# Mutating a minibinder against a VWA domain-containing protein

The target is a VWA domain-containing protein from Comamonas.

Target sequence: MAAEHFRYRRHGAGSAVVHLVLLDMSASMLRAGKLASAKGCLLALMQQAYRDREHVGVISFGGQGAYWLARPGKAQAFNDSWIAPLGGSGGTPLESGLQLLAPAIQKADRLTHVWLLTDGRFAQLPEKPQGMDRCTIVDLELDGLRLQRCQALAEHWQAQCISLDEVSDA

Starting binder sequence: SRFRRLLDFVRSLTSSELLVFAMNLYIVVMSMVDDDDPEDRRLRRFARRAFRRFLRARRRGRYEESKRIIIELLRYRRRWRRRKRQ

Here is the predicted structure of the unmutated complex.
Amino acid sequence: MAAEHFRYRRHGAGSAVVHLVLLDMSASMLRAGKLASAKGCLLALMQQAYRDREHVGVISFGGQGAYWLARPGKAQAFNDSWIAPLGGSGGTPLESGLQLLAPAIQKADRLTHVWLLTDGRFAQLPEKPQGMDRCTIVDLELDGLRLQRCQALAEHWQAQCISLDEVSDA
Amino acid sequence: SRFRRLLDFVRSLTSSELLVFAMNLYIVVMSMVDDDDPEDRRLRRFARRAFRRFLRARRRGRYEESKRIIIELLRYRRRWRRRKRQ
Repeated sequence: MAAEHFRYRRHGAGSAVVHLVLLDMSASMLRAGKLASAKGCLLALMQQAYRDREHVGVISFGGQGAYWLARPGKAQAFNDSWIAPLGGSGGTPLESGLQLLAPAIQKADRLTHVWLLTDGRFAQLPEKPQGMDRCTIVDLELDGLRLQRCQALAEHWQAQCISLDEVSDA
Repeated sequence: SRFRRLLDFVRSLTSSELLVFAMNLYIVVMSMVDDDDPEDRRLRRFARRAFRRFLRARRRGRYEESKRIIIELLRYRRRWRRRKRQ
């Protein structure tokens, strides 16, 4: 069975997908419109999940560690007031976010689509979380000097990577 | 070719991934437009129409049509880039 056979949209069936979103809220995300782009992506995912009766959970990770902004559950109309002033300083503790994510994957009663919304400023390439059915890294690195850490992570995890570099080069 | 690989990549995307890609493409296109250049204004108009059509197709559940619309925008932007190099 090829990976694309893990379709997560099913008509009228109370959809078999939960989107588990890791949202980078580190200080670097406050520059160059990165956080606005991440919020836009998240809003779009929530609206589609609501329409399709899918579930969504959102983990924030940043300088203050990682925590659930929204626990996994039926998607609802997105209210960005709970994320509007978020952000921090220091590094990008991606591993802390993954520690919250791993139990959520194991407890899921539906297919898991993991999303990582980040500018790739994390220090190390952690090991791939086990048990997820699909993983998509949204590379928000907009800087002139590119580290390309998201592409490296996507290769390490065998995940999809959606980046502005690919869009800009076309 | 690089462009063919981009089209194959877009064709491989799930519905949700395509949405995120399309949003990023739209942001990139709008950042490239110089309001004083007629060709750039043409790209802006094309991209706005394409994105509205894309969203409409998605609301109607027409995923393959929405994908074709994004591919149309990529092809238009490629031709626009070629003309700008003149």

Nothing here was measured in an assay: every structure and every effect on binding is a model's prediction.

## Design 1: S16W and L19F

S16W with L19F scores far below the starting design, our first baseline. Both positions lie in the binder's second helix, where S16 rests against the target's W115 and L19 against its A44. With the aromatic replacements, the model cannot place the binder reliably. Crowding is a plausible cause, but either ring could be responsible.

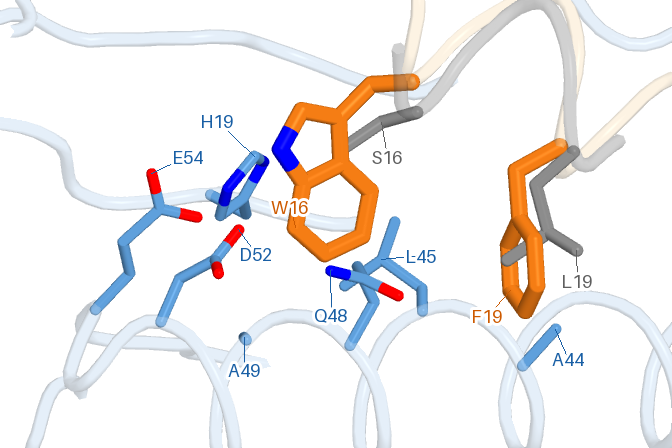
S16W and L19F near target A44, L45 and Q48, with old side chains in gray, new ones in orange and target residues in blue. Each close-up shows one of several predicted models, with close polar atoms joined by dashes; some don't hold up in repeat predictions, and the text doesn't count them.

## Design 2: L19F and V28I

Pairing L19F with V28I ranks far lower than the baseline. Farther along helix 2, the binder's V28 meets the target's L164 and V167, and isoleucine adds one carbon there. Again no dependable complex emerges. The shared L19F raises a suspicion that a rigid ring fits poorly against target A44, though it has not been tested alone.

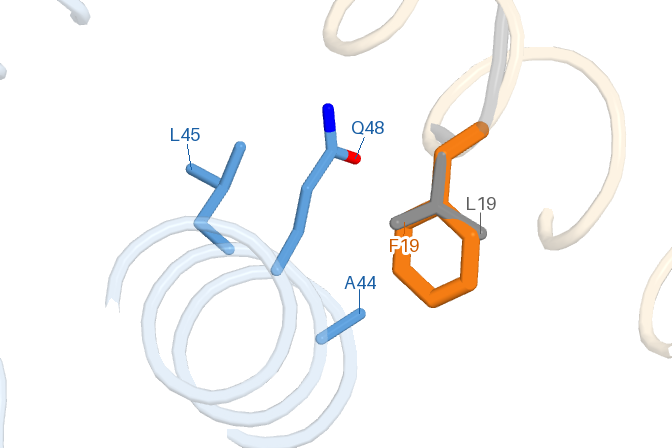
L19F laid onto the baseline pose, beside target A44, L45 and Q48.

## Design 3: V28I and R81E

The combination of V28I and R81E scores far below the baseline, with no convincing binding mode. In helix 4, the binder's R81 hydrogen-bonds to the backbone of target S168 and A170. Glutamate cannot donate those bonds, and it would bring negative charge near the target's acidic end. V28I is now common to two steep drops, however, so it remains a suspect as well.

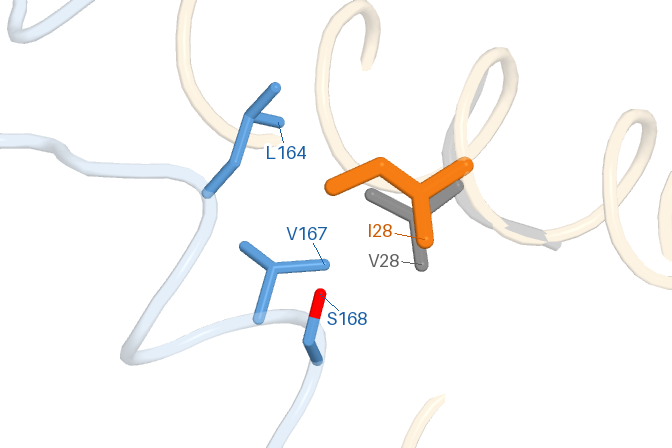
V28I laid onto the baseline pose, beside target L164, V167 and S168.

## Design 4: S12R and E17L

With S12R and E17L, the design ranks far lower, and its placement is uncertain. The binder's S12, in helix 1, only grazes target R134 and Q160. Its E17, in helix 2, lies against target H113, W115 and I162, forms a salt bridge with R134 and hydrogen-bonds to T136. Leucine can make neither polar interaction, while the new arginine may repel R134. Either change could matter.

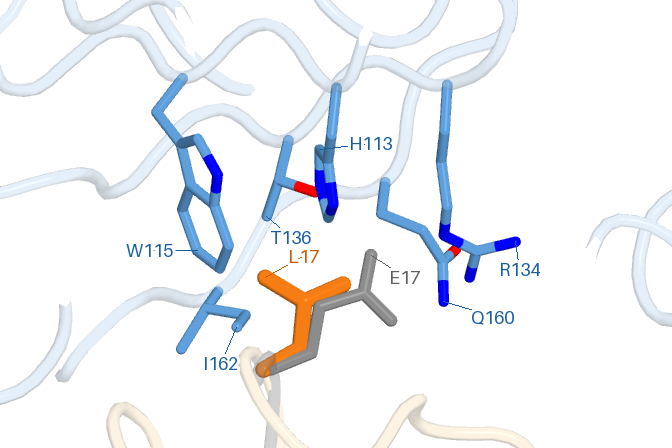
E17L laid onto the baseline pose, among target H113, W115, R134, T136 and I162.

## Design 5: R58M

R58M scores above the baseline and is carried forward. The arginine, in binder helix 3, hydrogen-bonds to target Q48, whereas methionine only brushes Q48 and R51. Elsewhere, the backbone of binder S12 gains a hydrogen bond to target R134. Removing a positive charge near R51 may help. Because this mutation stands alone, it shows that giving up a hydrogen bond can improve a prediction.

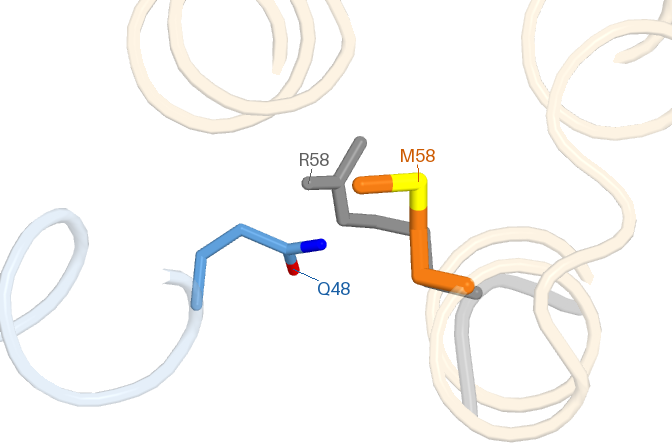
R58M beside target Q48.

## Design 6: N24H and M32Q

N24H together with M32Q ranks higher, making this the new baseline. In helix 2, the binder's N24 touches target L164. Histidine keeps that contact, reaches L140 and hydrogen-bonds to S37, so its flat, polar ring seems suited to this mixed surface. Binder M32 skims target S168, while glutamine makes no lasting contact.

The binder also repositions. Its S16 and L19 engage target Q48 and its V20 meets C41, while the S12 backbone bond and some E17 packing disappear. H24 offers the more obvious explanation, but the gain belongs to the pair.

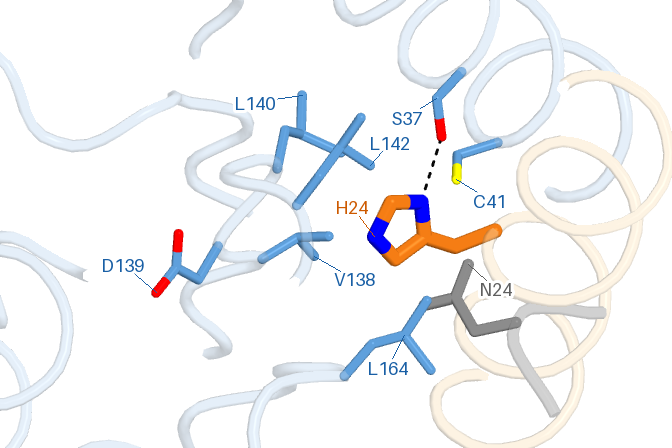
N24H near target S37, L140 and L164.

## Design 7: L19Q and V20F

A design carrying L19Q and V20F scores far below the baseline and cannot be docked with confidence. The binder's L19 lies against target A44 and Q48, and its V20 sits among C41, W115 and V138. Phenylalanine may overfill the space that valine occupies, although glutamine also changes the shape and polarity of position 19.

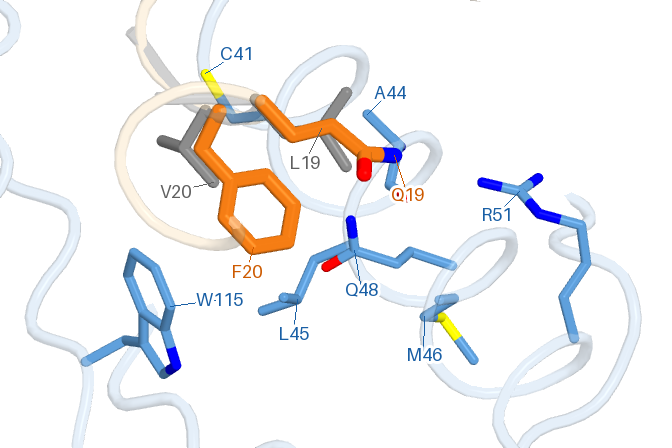
V20F and L19Q laid onto the baseline pose, near target C41, A44, Q48 and W115.

## Design 8: E17R and R78Q

E17R plus R78Q ranks far lower, again without a trustworthy pose. The binder's R78, in helix 4, has only a glancing contact with target A170. E17 still bonds to target R134 and T136, and arginine would turn the salt bridge into a meeting of two positive charges. That is the likelier cause, though the pairing prevents a firm assignment.

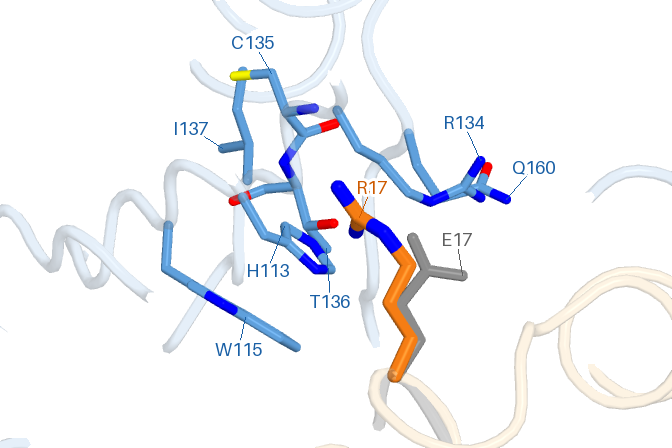
E17R laid onto the baseline pose, near target W115, R134 and T136.

## Design 9: F9L and R77K

Introducing F9L and R77K gives a design that scores below the baseline. In binder helix 1, F9 leans on target Q160 and I162, while the smaller leucine makes only faint contacts. In helix 4, lysine gains hydrogen bonds to the backbone of target S168 and A170 that R77 lacks in this baseline. Elsewhere, binder S16 and H24 lose their bonds to target Q48 and S37. The new bonds apparently do not offset these losses.

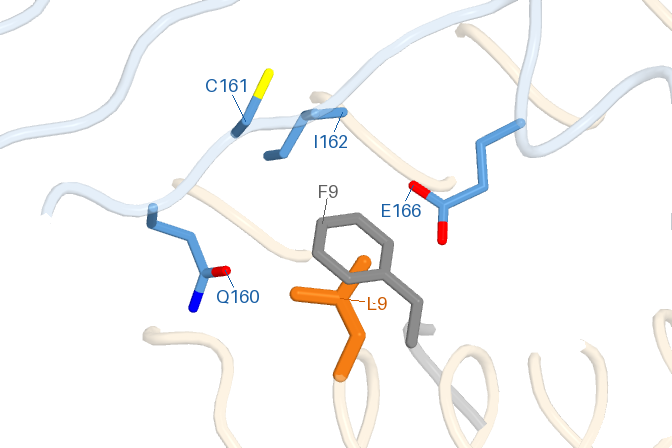
F9L beside target Q160, C161, I162 and E166.

## Design 10: F21I

On its own, F21I ranks lower than the baseline. The binder's F21, in helix 2, spans target I162 and L164. Isoleucine keeps I162 but exchanges L164 for V167, and the binder moves. Its H24 loses target S37 and L140, bonding instead to the L164 backbone. Both side chains are hydrophobic, so the ring's size and shape probably help hold the helix in register.

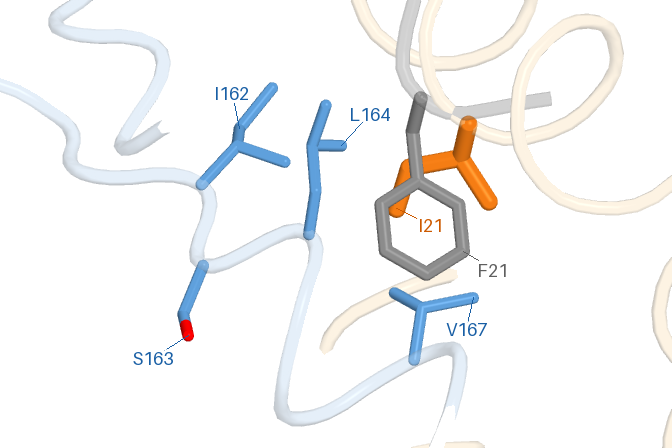
F21I near target I162, L164 and V167.

## Design 11: E17D and M23I

The E17D and M23I design scores far below the baseline, and the model finds no reliable arrangement. Aspartate keeps the charge of binder E17 but may be too short to bond to both target R134 and T136. Also in helix 2, the flexible M23 lies across target G40, C41 and A44, where a branched isoleucine may fit badly. Both swaps look conservative, yet together they are not tolerated.

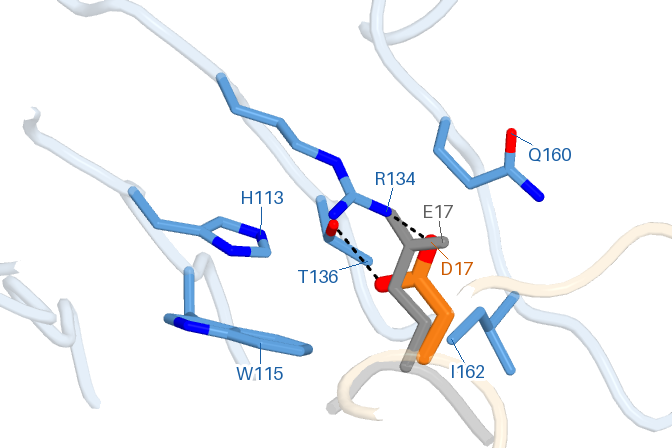
E17D near target W115, R134 and T136.

## Design 12: S12A and S16T

S12A combined with S16T ranks lower. Binder position 12 stays at the fringe, near target Q160. At position 16, threonine touches target L45, Q48 and W115 but lacks serine's hydrogen bond to Q48. Binder V20 trades target V138 for L45, and M23 loses C41. The added methyl may disturb the helix's seating, though S12A could contribute.

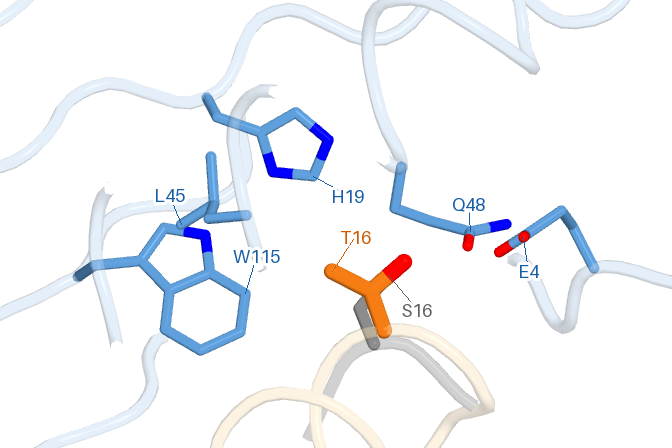
S16T beside target L45, Q48 and W115.

## Design 13: S16D

S16D scores level with the baseline and is not kept. Aspartate preserves the contact with target W115, loses the hydrogen bond to Q48 and sits near the target's negatively charged E54. The contacts do not explain why this costs so little. The result does suggest that losing the Q48 bond is not enough to explain the previous design's drop.

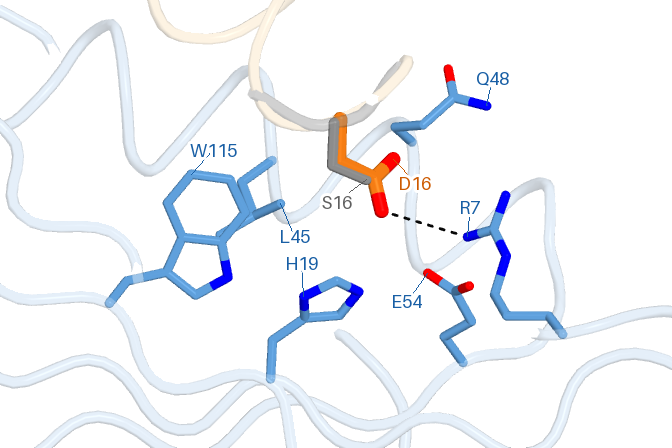
S16D near target Q48, E54 and W115.

## Design 14: R5E

Reversing a charge with R5E leaves the ranking about unchanged, and the baseline stays. The arginine, in binder helix 1, makes only slight contact with target E166, and glutamate has no consistent partner. This position seems too peripheral for its charge to matter much.

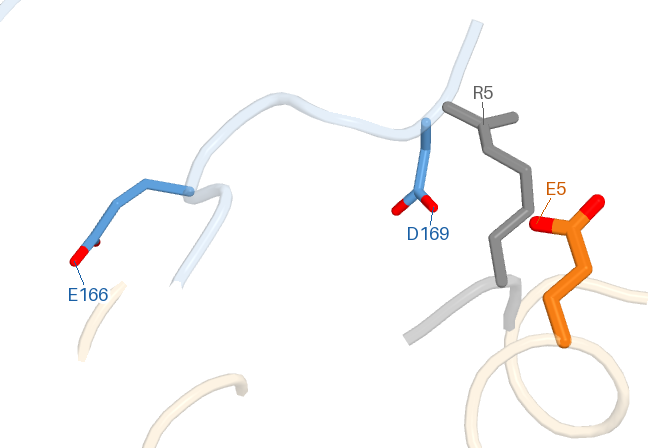
R5E near target E166 and D169.

## Design 15: L19S and F54H

L19S with F54H ranks higher and becomes the baseline. Serine keeps leucine's contact with target A44 and adds a hydrogen bond to Q48. Nearby, binder S15 settles against Q48 and bonds to target D52, and E17 regains H113. In exchange, binder S16 loses its Q48 bond, E17 loses target I162 and V20 loses V138.

A small hydroxyl side chain may let the start of helix 2 meet this polar patch more closely. Binder position 54, in helix 3, has no persistent target contact with either residue, but an indirect effect remains possible.

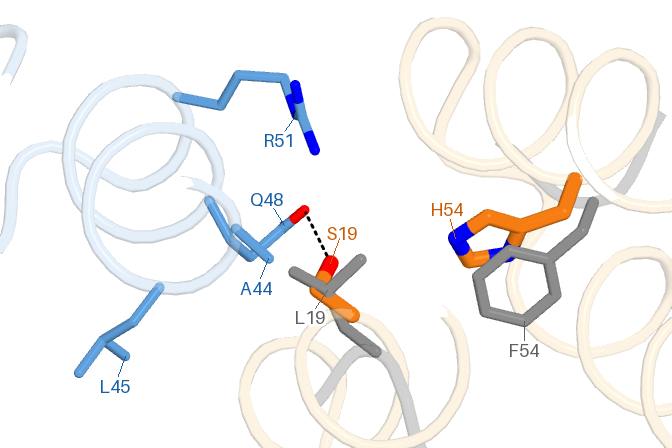
L19S and F54H, shown with target A44, L45, Q48 and R51.

## Design 16: T14S and S19L

T14S with the reversion S19L scores far below the baseline. The binder's T14, in the loop before helix 2, rests on target R134, which serine scarcely reaches. Leucine at 19 touches target Q48 but cannot hydrogen-bond to it, and it no longer meets A44. Binder S15 loses target Q48 and D52, and binder R59 approaches the similarly charged target R51. This supports a role for S19, although the lost threonine methyl may share responsibility.

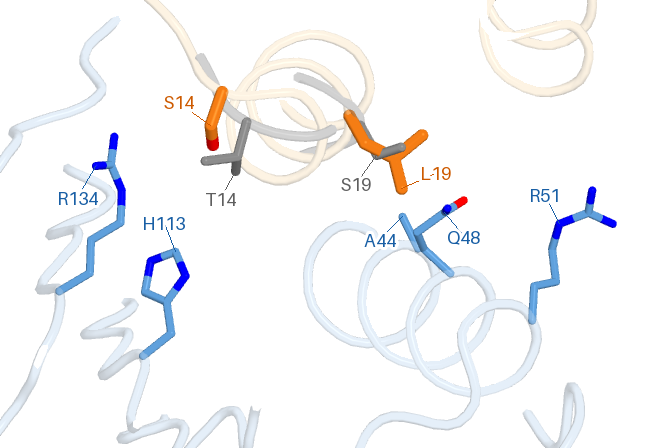
S19L and T14S near target A44, Q48 and R134.

## The best design

Design 15 is the best overall and ranks far higher than the start, with a confidently predicted interface. It carries L19S, N24H, M32Q, F54H and R58M.

Final binder sequence: SRFRRLLDFVRSLTSSELSVFAMHLYIVVMSQVDDDDPEDRRLRRFARRAFRRHLRAMRRGRYEESKRIIIELLRYRRRWRRRKRQ

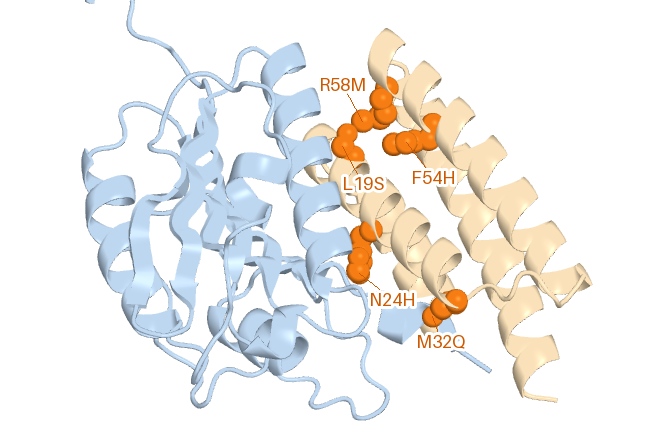
The final complex, with the target in pale blue, the binder in pale orange and side chains that differ from the start as orange spheres.

## What this target wants from a binder

The predictions favor an interface carried by binder helix 2, with polar anchors around a hydrophobic middle. At position 17 they favor glutamate, which reaches target R134 and T136. Every design replacing it ranks far lower, though each has a second mutation. Serines at binder positions 15 and 19 suit target D52 and Q48, and histidine at 24 bonds to target S37 and the D139 backbone while touching L140 and L164.

In the middle, shape appears to matter. The favored binder residues are a compact V20 against target C41, L45 and W115, an aromatic F21 over I162 and L164, and a flexible M23 across G40 and A44. Binder V28 adds contact with L164. At the edges, binder F9 covers target Q160 and I162, T14 rests on R134, and helix 4 arginines bond to the backbone at the target's end. Methionine is preferred to arginine at binder position 58.

The predictions argue against replacing the F21 ring with isoleucine. With less certainty, because the mutations come in pairs, they also disfavor aromatic bulk at binder positions 16, 19 and 20, isoleucine at 23 or 28, smaller side chains at 9 and 14, and negative charge at 81.